Q: What chemical problem does this site pose for a binder?

A: The target, a YbaB/EbfC family nucleoid-associated protein from an unclassified Microbacterium, offers a mostly helical surface where leucine, valine and methionine lie among charged and polar side chains. A binder has to cover the greasy parts while accommodating their polar neighbours. All structures and binding effects here are computed, not measured.

Q: The binder is a nanobody, numbered sequentially along its chain, and every mutation is in it.

The target sequence is: MDDATSRAITAMHERIDAQIAQAQRLAEDSARLTAQVESTVVEVSSSDRTVTVRARPSGAVDEVALGPSAAERDPRVLGALITETVARAQRAAAERAVSEMAAILGADSPLVAETRAELERAFPGPRGGEGIRYS

The nanobody, our initial working design, is: EVQLVESGGGLVQPGGSLRLSCTTSTSSLLIVRAGWYRQAPGKQRELVASILGDTNTNYADSMKGRFTISRDNARNTVFLEMNNLTTEDTAVYYCNALIFRVGRGLKDYWGQGTQVTVSS

In silico complex, binder last:
């Protein structure tokens, strides 16, 4: 086997090894992101803690909990407060997922920017850090 | 529900070219990662090409220089340009995508596949 052929075989093996490593890293990044999103539960409470909601990035609502003061509320006011708190929780959960994606894809990604714009349209209202707990 | 639909497959002669497209049934989604896989009869499904985000591409070695993955974000479409095809490229080609949707979360999706046949 001449030297040129030996070098060509070695270079091919190194290219294959590099591609395997890159594919493994890509798969690991994708799996980590998926696991983080699937395990995320965000808890948001109304300012007076009458309503507490736990939600997932999928939009699923795991729990709506009412505090003792709920019994003293006009039902229409309570219904509105629940609706608002649910939307805040769903937004906060989705924002957590978008932030994790931005960490992997890059903060300047146009895809991330467009997704954030859609989030603002789907869940309008102030971004709430207050009363939010991550799991 | 998001569905991935492949198109552009068919019969082509050796040395020919095809362009595969993968489209989504829904707008307003973030394709985090997309890829093309293929499966020939009696073989395991294998990666052909993938793209993470906009520009981070990876190719199986046997496709190097012949195949190109790209995406058009305006249409939420992923492409595979295939050149210099040989009979060994005959397979069902599948689109795969990891997609985030506001209100739906992050999920992995597969298309139904499109047949590519290279024969004289």
């Amino acid at each position: 086997m001449d030297d040129a052929t030996s070098r060509a075989i070695t270079a091919m093996h190194e290219r294959i090894d590099a591609q395997i490593a890159q594919a493994q890293r890509l798969a690991e990044d994708s799996a980590r992101l998926t696991a983080q999103v699937e395990s995320t539960v965000v808890e948001v409470s109304s300012s007076d803690r009458t309503v507490t909601v736990r939600a997932r990035p999928s939009g699923a609502v795991d729990e709506v909990a009412l505090g003792p003061s709920a019994a003293e509320r006009d039902p229409r006011v309570l219904g509105a407060l629940i609706t608002e708190t649910v939307a805040r929780a769903q937004r906060a959960a989705a924002e957590r997922a978008v932030s994790e994606m931005a960490a992997i894809l890059g903060a300047d990604s146009p895809l991330v920017a467009e997704t954030r714009a859609e989030l603002e349209r789907a869940f309008p209202g102030p971004r709430g850090g207050e009363g939010i707990r991550y799991s | 529900e998001v569905q991935l639909v492949e198109s552009g497959g068919g019969l082509v002669q050796p040395g020919g070219s095809l362009r595969l497209s993968c489209t989504t049934s829904t707008s307003s989604l973030l394709i985090v990662r997309a890829g093309w896989y293929r499966q020939a009869p009696g073989k395991q499904r294998e990666l052909v090409a993938s793209i993470l985000g906009d520009t981070n591409t990876n190719y199986a070695d046997s496709m190097k220089g012949r195949f190109t993955i790209s995406r058009d974000n305006a249409r939420n479409t992923v492409f595979l340009e295939m050149n210099n095809l040989t009979t060994e490229d005959t397979a069902v080609y599948y689109c795969n995508a990891l997609i985030f949707r506001v209100g739906r979360g992050l999920k992995d999706y597969w298309g139904q596949g499109t047949q590519v046949t290279v024969s004289s």

Is the Phe100Leu, Gly103Val design worth synthesizing for tighter binding?

A: No, it is predicted to bind far worse, and no reliable bound arrangement emerges. In CDR3, Phe100 lies against target Ala94, Ala97, Val98, Met101 and Thr115, while Gly103 skims the target's Pro57 loop. Leucine may underfill that hydrophobic patch, or valine may strain the turn.

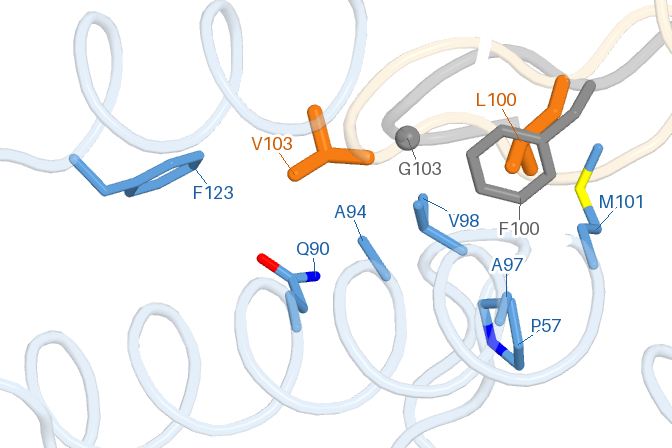
Phe100Leu and Gly103Val near target Pro57, Val98 and Met101, with old side chains gray, new ones orange and target residues blue. In every panel, a dashed line is a polar contact in that particular model; the text follows the consensus of the predictions, so the two can differ.

Q: How does Leu30Ile with Arg104Phe change binding?

A: It leaves predicted binding about as is. In CDR1, Ile30 keeps leucine's contacts with target Met101, Leu111 and Thr115 and adds Val112. CDR3 position 104 hydrogen-bonds to target Ser58 backbone to backbone, which phenylalanine does just as arginine does.

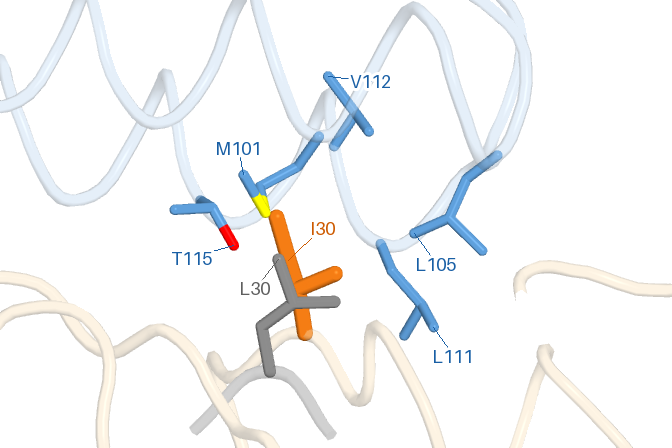
Leu30Ile among target Met101, Leu111, Val112 and Thr115.

Q: Is Val102Leu with Gly103Asn a gain, a loss or neutral?

A: Neutral, as predicted. Val102 in CDR3 touches target Glu118, Leu119 and Phe123, and leucine retains all but Phe123. Asn103 settles against target Gly59, which glycine only grazes. Glycine is evidently not indispensable here.

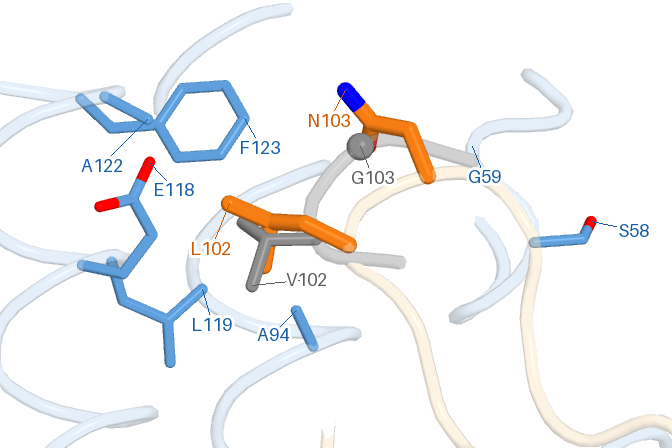
Val102Leu and Gly103Asn near target Gly59, Glu118, Leu119 and Phe123.

Q: How would you characterise the impact of Arg33Ile and Leu98Asn on the bound state?

A: The modelled bound state is essentially unaltered. In CDR1, Arg33's hydrogen bond to target Ser30 gives way to nonpolar contact with target Ser30 and Leu33. In CDR3, position 98 trades contact with Ser30 for a hydrogen bond to target Thr34, so the exchanges may cancel. Binder Leu106 also reaches Thr34, while binder Val102 leaves target Phe123.

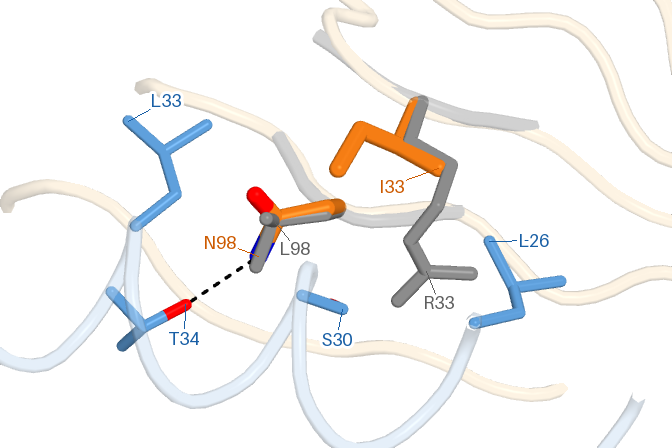
Arg33Ile and Leu98Asn near target Ser30, Leu33 and Thr34, with the old binder laid onto the new pose.

Q: Would Leu30Ile with Arg104Gly be worth making?

A: Likely yes: predicted binding improves, and this becomes the working design. Ile30 again adds target Val112, while Gly104 loses the backbone bond and only brushes target Ser58. Binder Val32 now meets target Leu33, and binder Asn58 meets target Ala23. Since Ile30 brings no gain alongside Phe104, glycine probably matters, perhaps by letting CDR3 relax so other loops seat better.

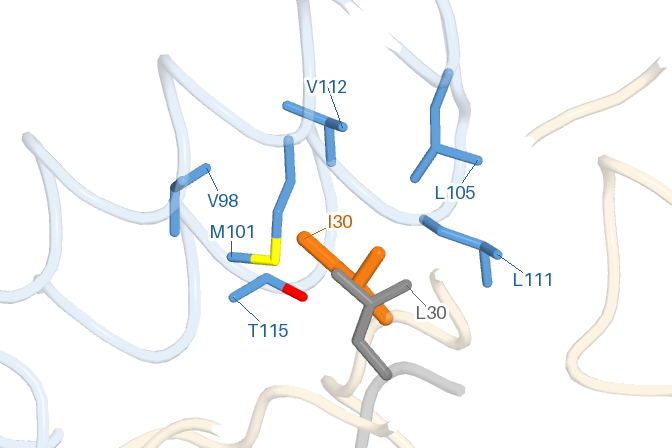
Leu30Ile beside target Met101, Leu111, Val112 and Thr115.

Q: Briefly, what do Arg33Thr and Leu98Phe do to binding?

A: They erode predicted binding severely. Thr33 hydrogen-bonds to target Ser30, which Arg33 now only grazes, and Phe98 stays as marginal at target Thr34 as leucine. Meanwhile binder Ile30, Val32 and Phe100 lose target Val112, Leu33 and Ala94, respectively. The new bond seems poor compensation for disturbed hydrophobic packing.

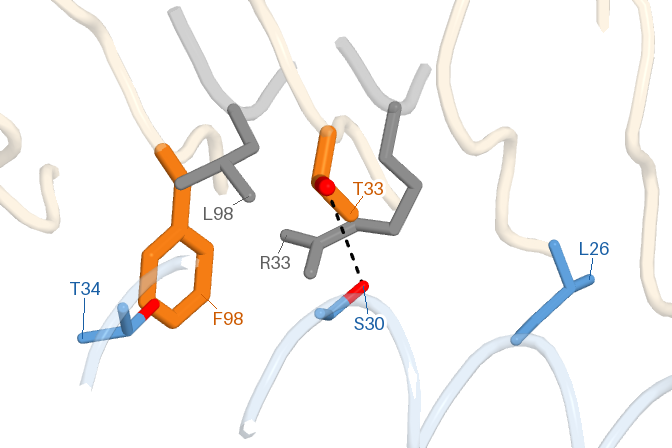
Arg33Thr and Leu98Phe near target Leu26, Ser30 and Thr34.

Q: How would you label Ser28Glu with Ile31Thr?

A: A predicted loss. Ser28 in CDR1 rests against target Glu118, so glutamate there brings like charges together, a plausible penalty. Thr31 keeps isoleucine's faint contact with target Leu111 but not Leu105. Binder Ile30 and Phe100 again lose target Val112 and Ala94, though binder Gly105 gains a backbone bond to target Pro57.

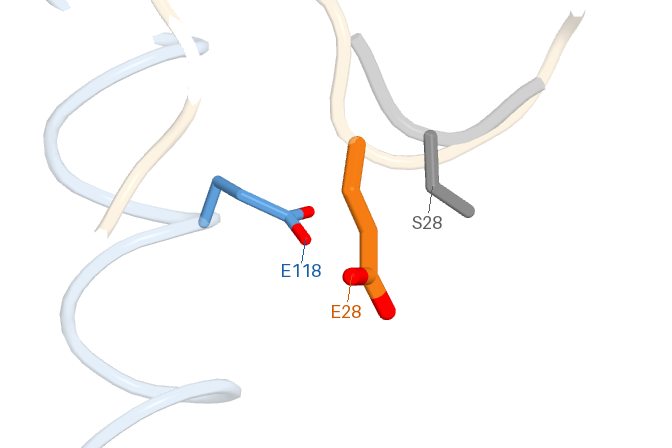
Ser28Glu beside target Glu118, with the old binder laid onto the new pose.

Q: What happens to the bound state with Leu52Trp and Thr57Trp?

A: It is predicted to be destabilised. In CDR2, Trp52 extends leucine's contacts with target Leu26 and Asp29 to Ser30, Leu33 and Ile104. Trp57, however, loses threonine's backbone hydrogen bond to target Gln22 and makes only glancing contact with Gln22 and Leu26. Either that lost bond or the bulk of the rings could be responsible.

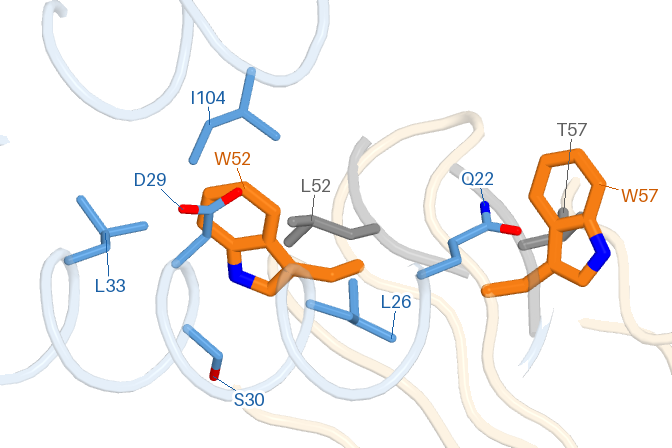
Leu52Trp and Thr57Trp near target Gln22, Leu26, Leu33 and Ile104.

Q: Does Leu52Val with Val102Ser merit synthesis?

A: No, predicted binding is far worse, and the complex cannot be placed with confidence. Valine shortens the side chain that reaches target Leu26 and Asp29, while serine puts a small hydroxyl where Val102 covers target Leu119 and Phe123. Thinning nonpolar contact in both loops at once may be too costly.

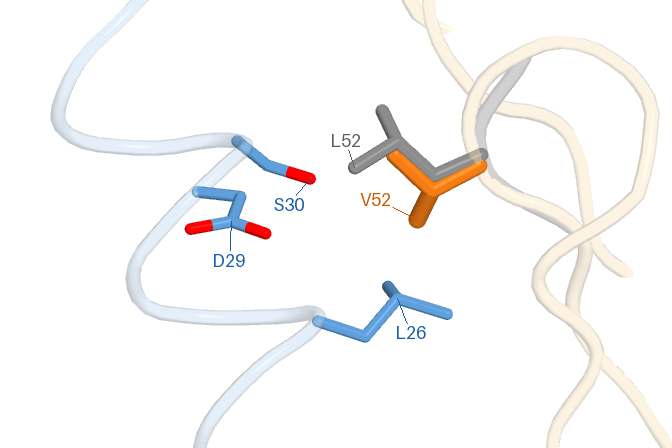
Leu52Val near target Leu26, Asp29 and Ser30, with the variant laid onto the earlier design's pose.

Q: In short, how do Ile31His and Gly104Ala affect binding?

A: They weaken it in the prediction. His31 barely reaches target Leu111 and loses Leu105, while Ala104 restores the backbone bond to target Ser58. Contacts shift widely: binder Asp54 bonds to target Ser109 and binder Leu52 reaches target Leu105, but binder Ser28 leaves target Glu118, and Ile30 exchanges target Met101 and Val112 for Glu114. Pulling Ile30 off its hydrophobic partners may be the main cost.

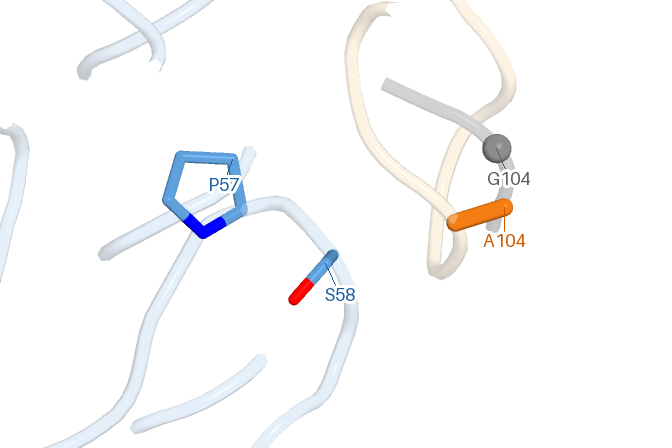
Gly104Ala beside target Pro57 and Ser58.

Q: Gain, loss or neutral for Asp54Val with Asn58Val?

A: A predicted gain, and it becomes the working design. In CDR2, Val58 spreads over target Gln22, Ala23 and Leu26, where asparagine meets only Ala23. Val54, like aspartate, just skims target Leu105, but removes a charge from beside that greasy side chain. Either mutation could supply the benefit.

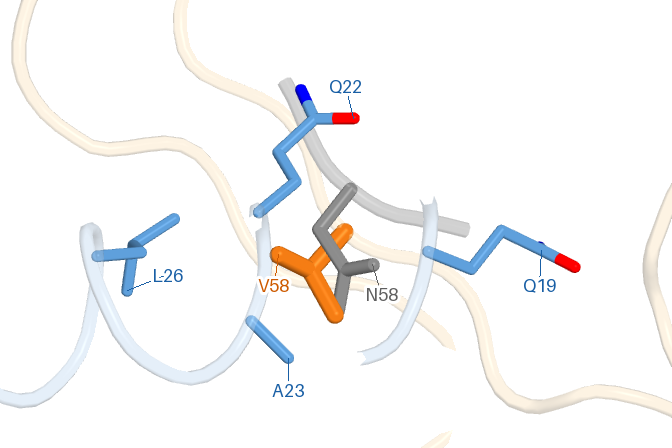
Asn58Val against target Gln22, Ala23 and Leu26.

Q: How does the bound state respond to Arg33Leu and Gly103Leu?

A: It is strongly destabilised in the model. Leu33 stays as loosely placed at target Leu26 and Ser30 as arginine. Leu103 reaches target Gln90 and Phe123, whereas glycine only skirts target Ser58. Binder Val102 loses Phe123 and Phe100 loses target Ala94, suggesting that the newcomer displaces its neighbours.

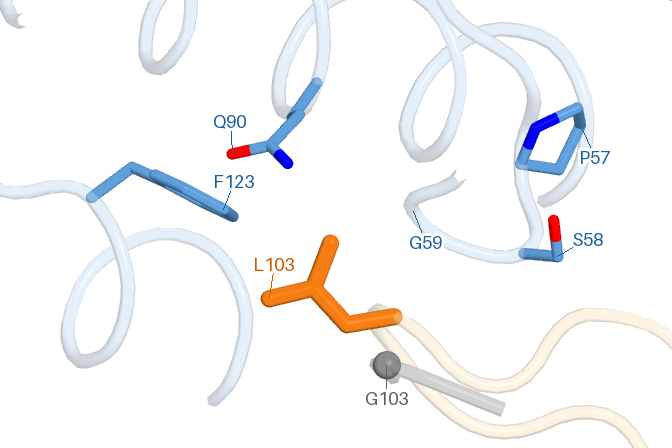
Gly103Leu near target Ser58, Gln90 and Phe123.

Q: Is Val58Thr worth synthesizing for tighter binding?

A: Probably not; predicted binding looks unchanged. Threonine has valine's branched shape and keeps target Ala23 and Leu26, though not Gln22. This position seems to tolerate a hydroxyl in place of a methyl.

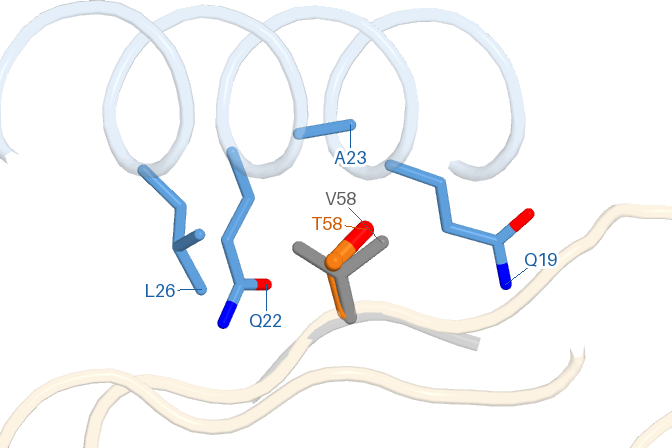
Val58Thr near target Gln22, Ala23 and Leu26.

Q: What is the short account of Val32Ile with Gly103Leu?

A: Predicted binding erodes. In CDR1, Ile32 adds target Leu105 to valine's contacts with Leu33 and Met101, and Leu103 again reaches target Gln90 and Phe123. Binder Ile30 loses target Leu111. Both designs containing Leu103 decline, which casts suspicion on it, although it never appears alone.

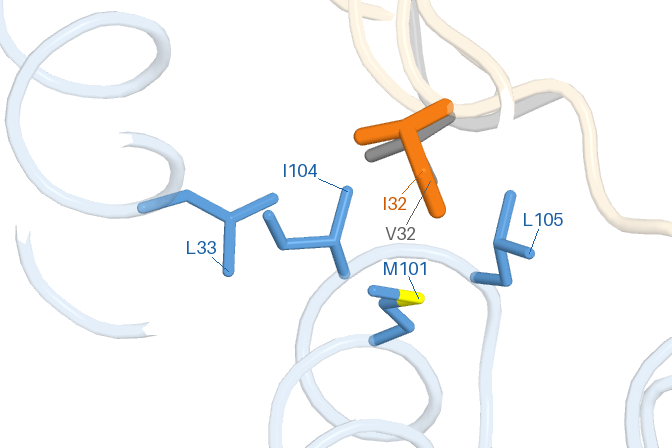
Val32Ile among target Leu33, Met101, Ile104 and Leu105.

Q: Which label fits Thr55Asp with Asn56Arg?

A: Neutral, by prediction. CDR2 position 55 makes no lasting target contact with either side chain. Asn56 lightly touches target Gln22, Leu26 and Asp29, and arginine forms a salt bridge with Asp29. The cost of stripping water from those charges may offset their attraction.

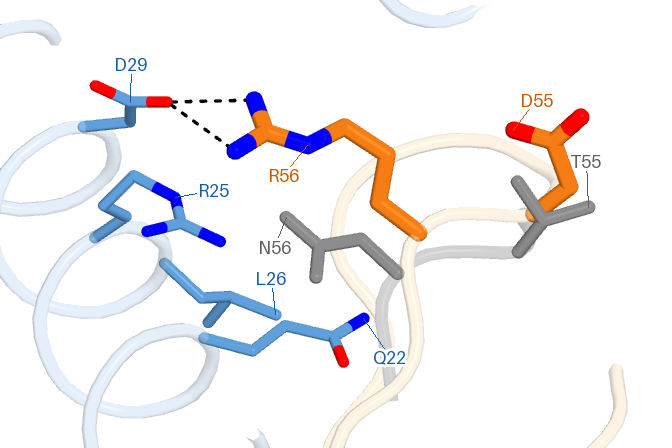
Asn56Arg and Thr55Asp near target Gln22, Leu26 and Asp29.

Q: And the bound state with Asn56Arg and Asp108Lys?

A: It is predicted to be about as stable as before. Arg56 again replaces asparagine's light contacts with a salt bridge to target Asp29, this time also nestling against it. Position 108 in CDR3 has no persistent target contact with either charge. With a different partner mutation, the bridge still brings no evident benefit.

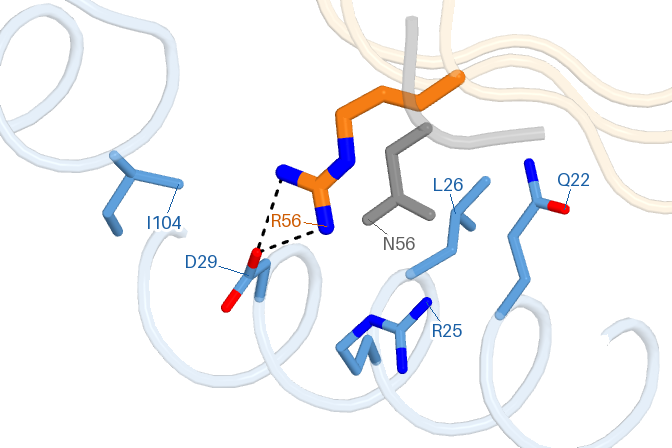
Asn56Arg near target Arg25, Leu26 and Asp29.

Q: Should Leu29Ala with Val58Asn be made for tighter binding?

A: Probably not, as computed binding hardly moves. CDR1's Leu29 only brushes target Leu111 and Thr115, and alanine still brushes Leu111. Asn58 retreats to target Ala23 alone. Binder Leu52 gains target Ser30, while Ile30 loses target Leu105. Tolerating this reversal hints that Val54 contributes to the earlier gain, although Ala29 complicates the comparison.

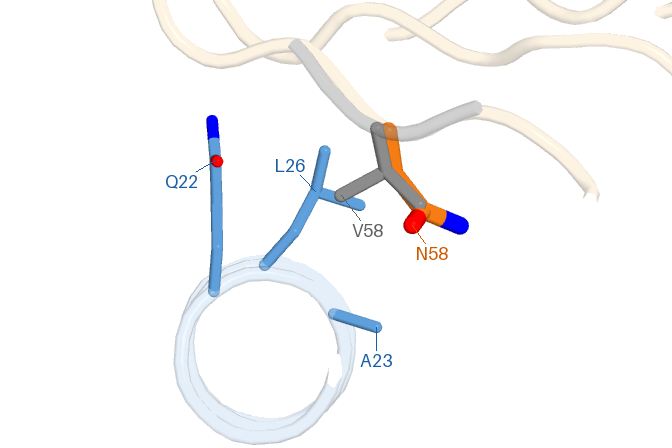
Val58Asn near target Gln22, Ala23 and Leu26.

Q: How does Leu52Phe change binding?

A: It boosts predicted binding and becomes the working design. Phenylalanine keeps target Leu26 and Asp29 and adds Ser30, Leu33 and Ile104, while binder Ser28 gains a hydrogen bond to target Glu114. The ring probably fills a hydrophobic space that leucine leaves partly open. Trp52 reaches the same residues, so that design's loss may stem from Trp57 or from tryptophan's greater size.

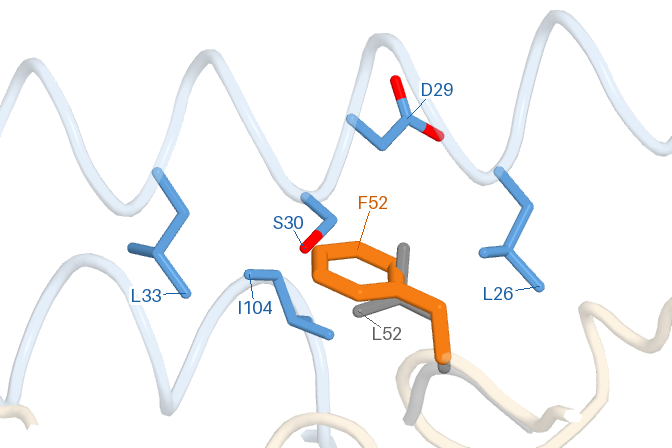
Leu52Phe among target Leu26, Asp29, Ser30, Leu33 and Ile104.

Q: Which design is best overall?

A: The one carrying Leu30Ile, Leu52Phe, Asp54Val, Asn58Val and Arg104Gly. It is predicted to bind far better than the start, with a confidently modelled interface.

Its sequence is: EVQLVESGGGLVQPGGSLRLSCTTSTSSLIIVRAGWYRQAPGKQRELVASIFGVTNTVYADSMKGRFTISRDNARNTVFLEMNNLTTEDTAVYYCNALIFRVGGGLKDYWGQGTQVTVSS

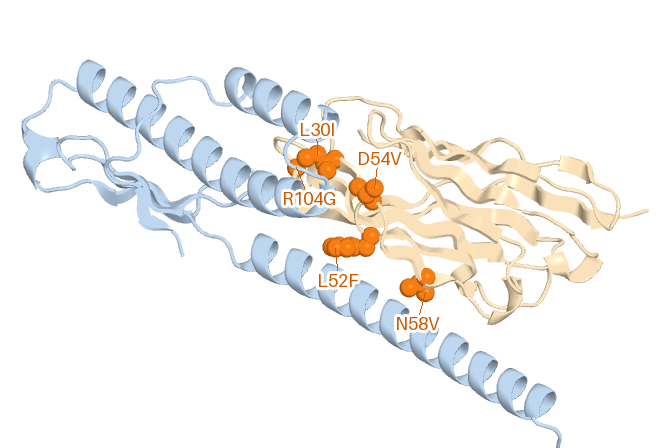
The final complex, with the target pale blue, the binder pale orange and side chains that differ from the start as orange spheres.

Q: What does this target want from a binder?

A: The predictions favor well-fitted nonpolar side chains on all three loops. CDR1's Ile30 covers target Met101, Leu111 and Val112, with Val32 against target Leu33 and Ile104. In CDR3, Phe100 sits over target Ala94, Val98 and Met101, Val102 meets target Leu119 and Phe123, and Leu106 meets target Leu33 and Val37. The clearest single gain is CDR2's Phe52, spanning target Leu26, Leu33 and Ile104.

Around that core, the predictions favor flexible glycine at binder position 104, uncharged valine at 54, and valine or threonine at 58. Binder Ser28, Arg33 and Thr57 supply hydrogen bonds to target Glu114, Ser30 and Gln22, respectively, but a salt bridge to target Asp29 offers no predicted advantage.

The cautions all come from paired mutations, so individual blame is uncertain. The predictions argue against shrinking binder positions 52, 100 or 102, placing an acid at 28 beside target Glu118, replacing Ile31 with a polar residue, and adding bulk such as Trp57, Phe98 or Leu103.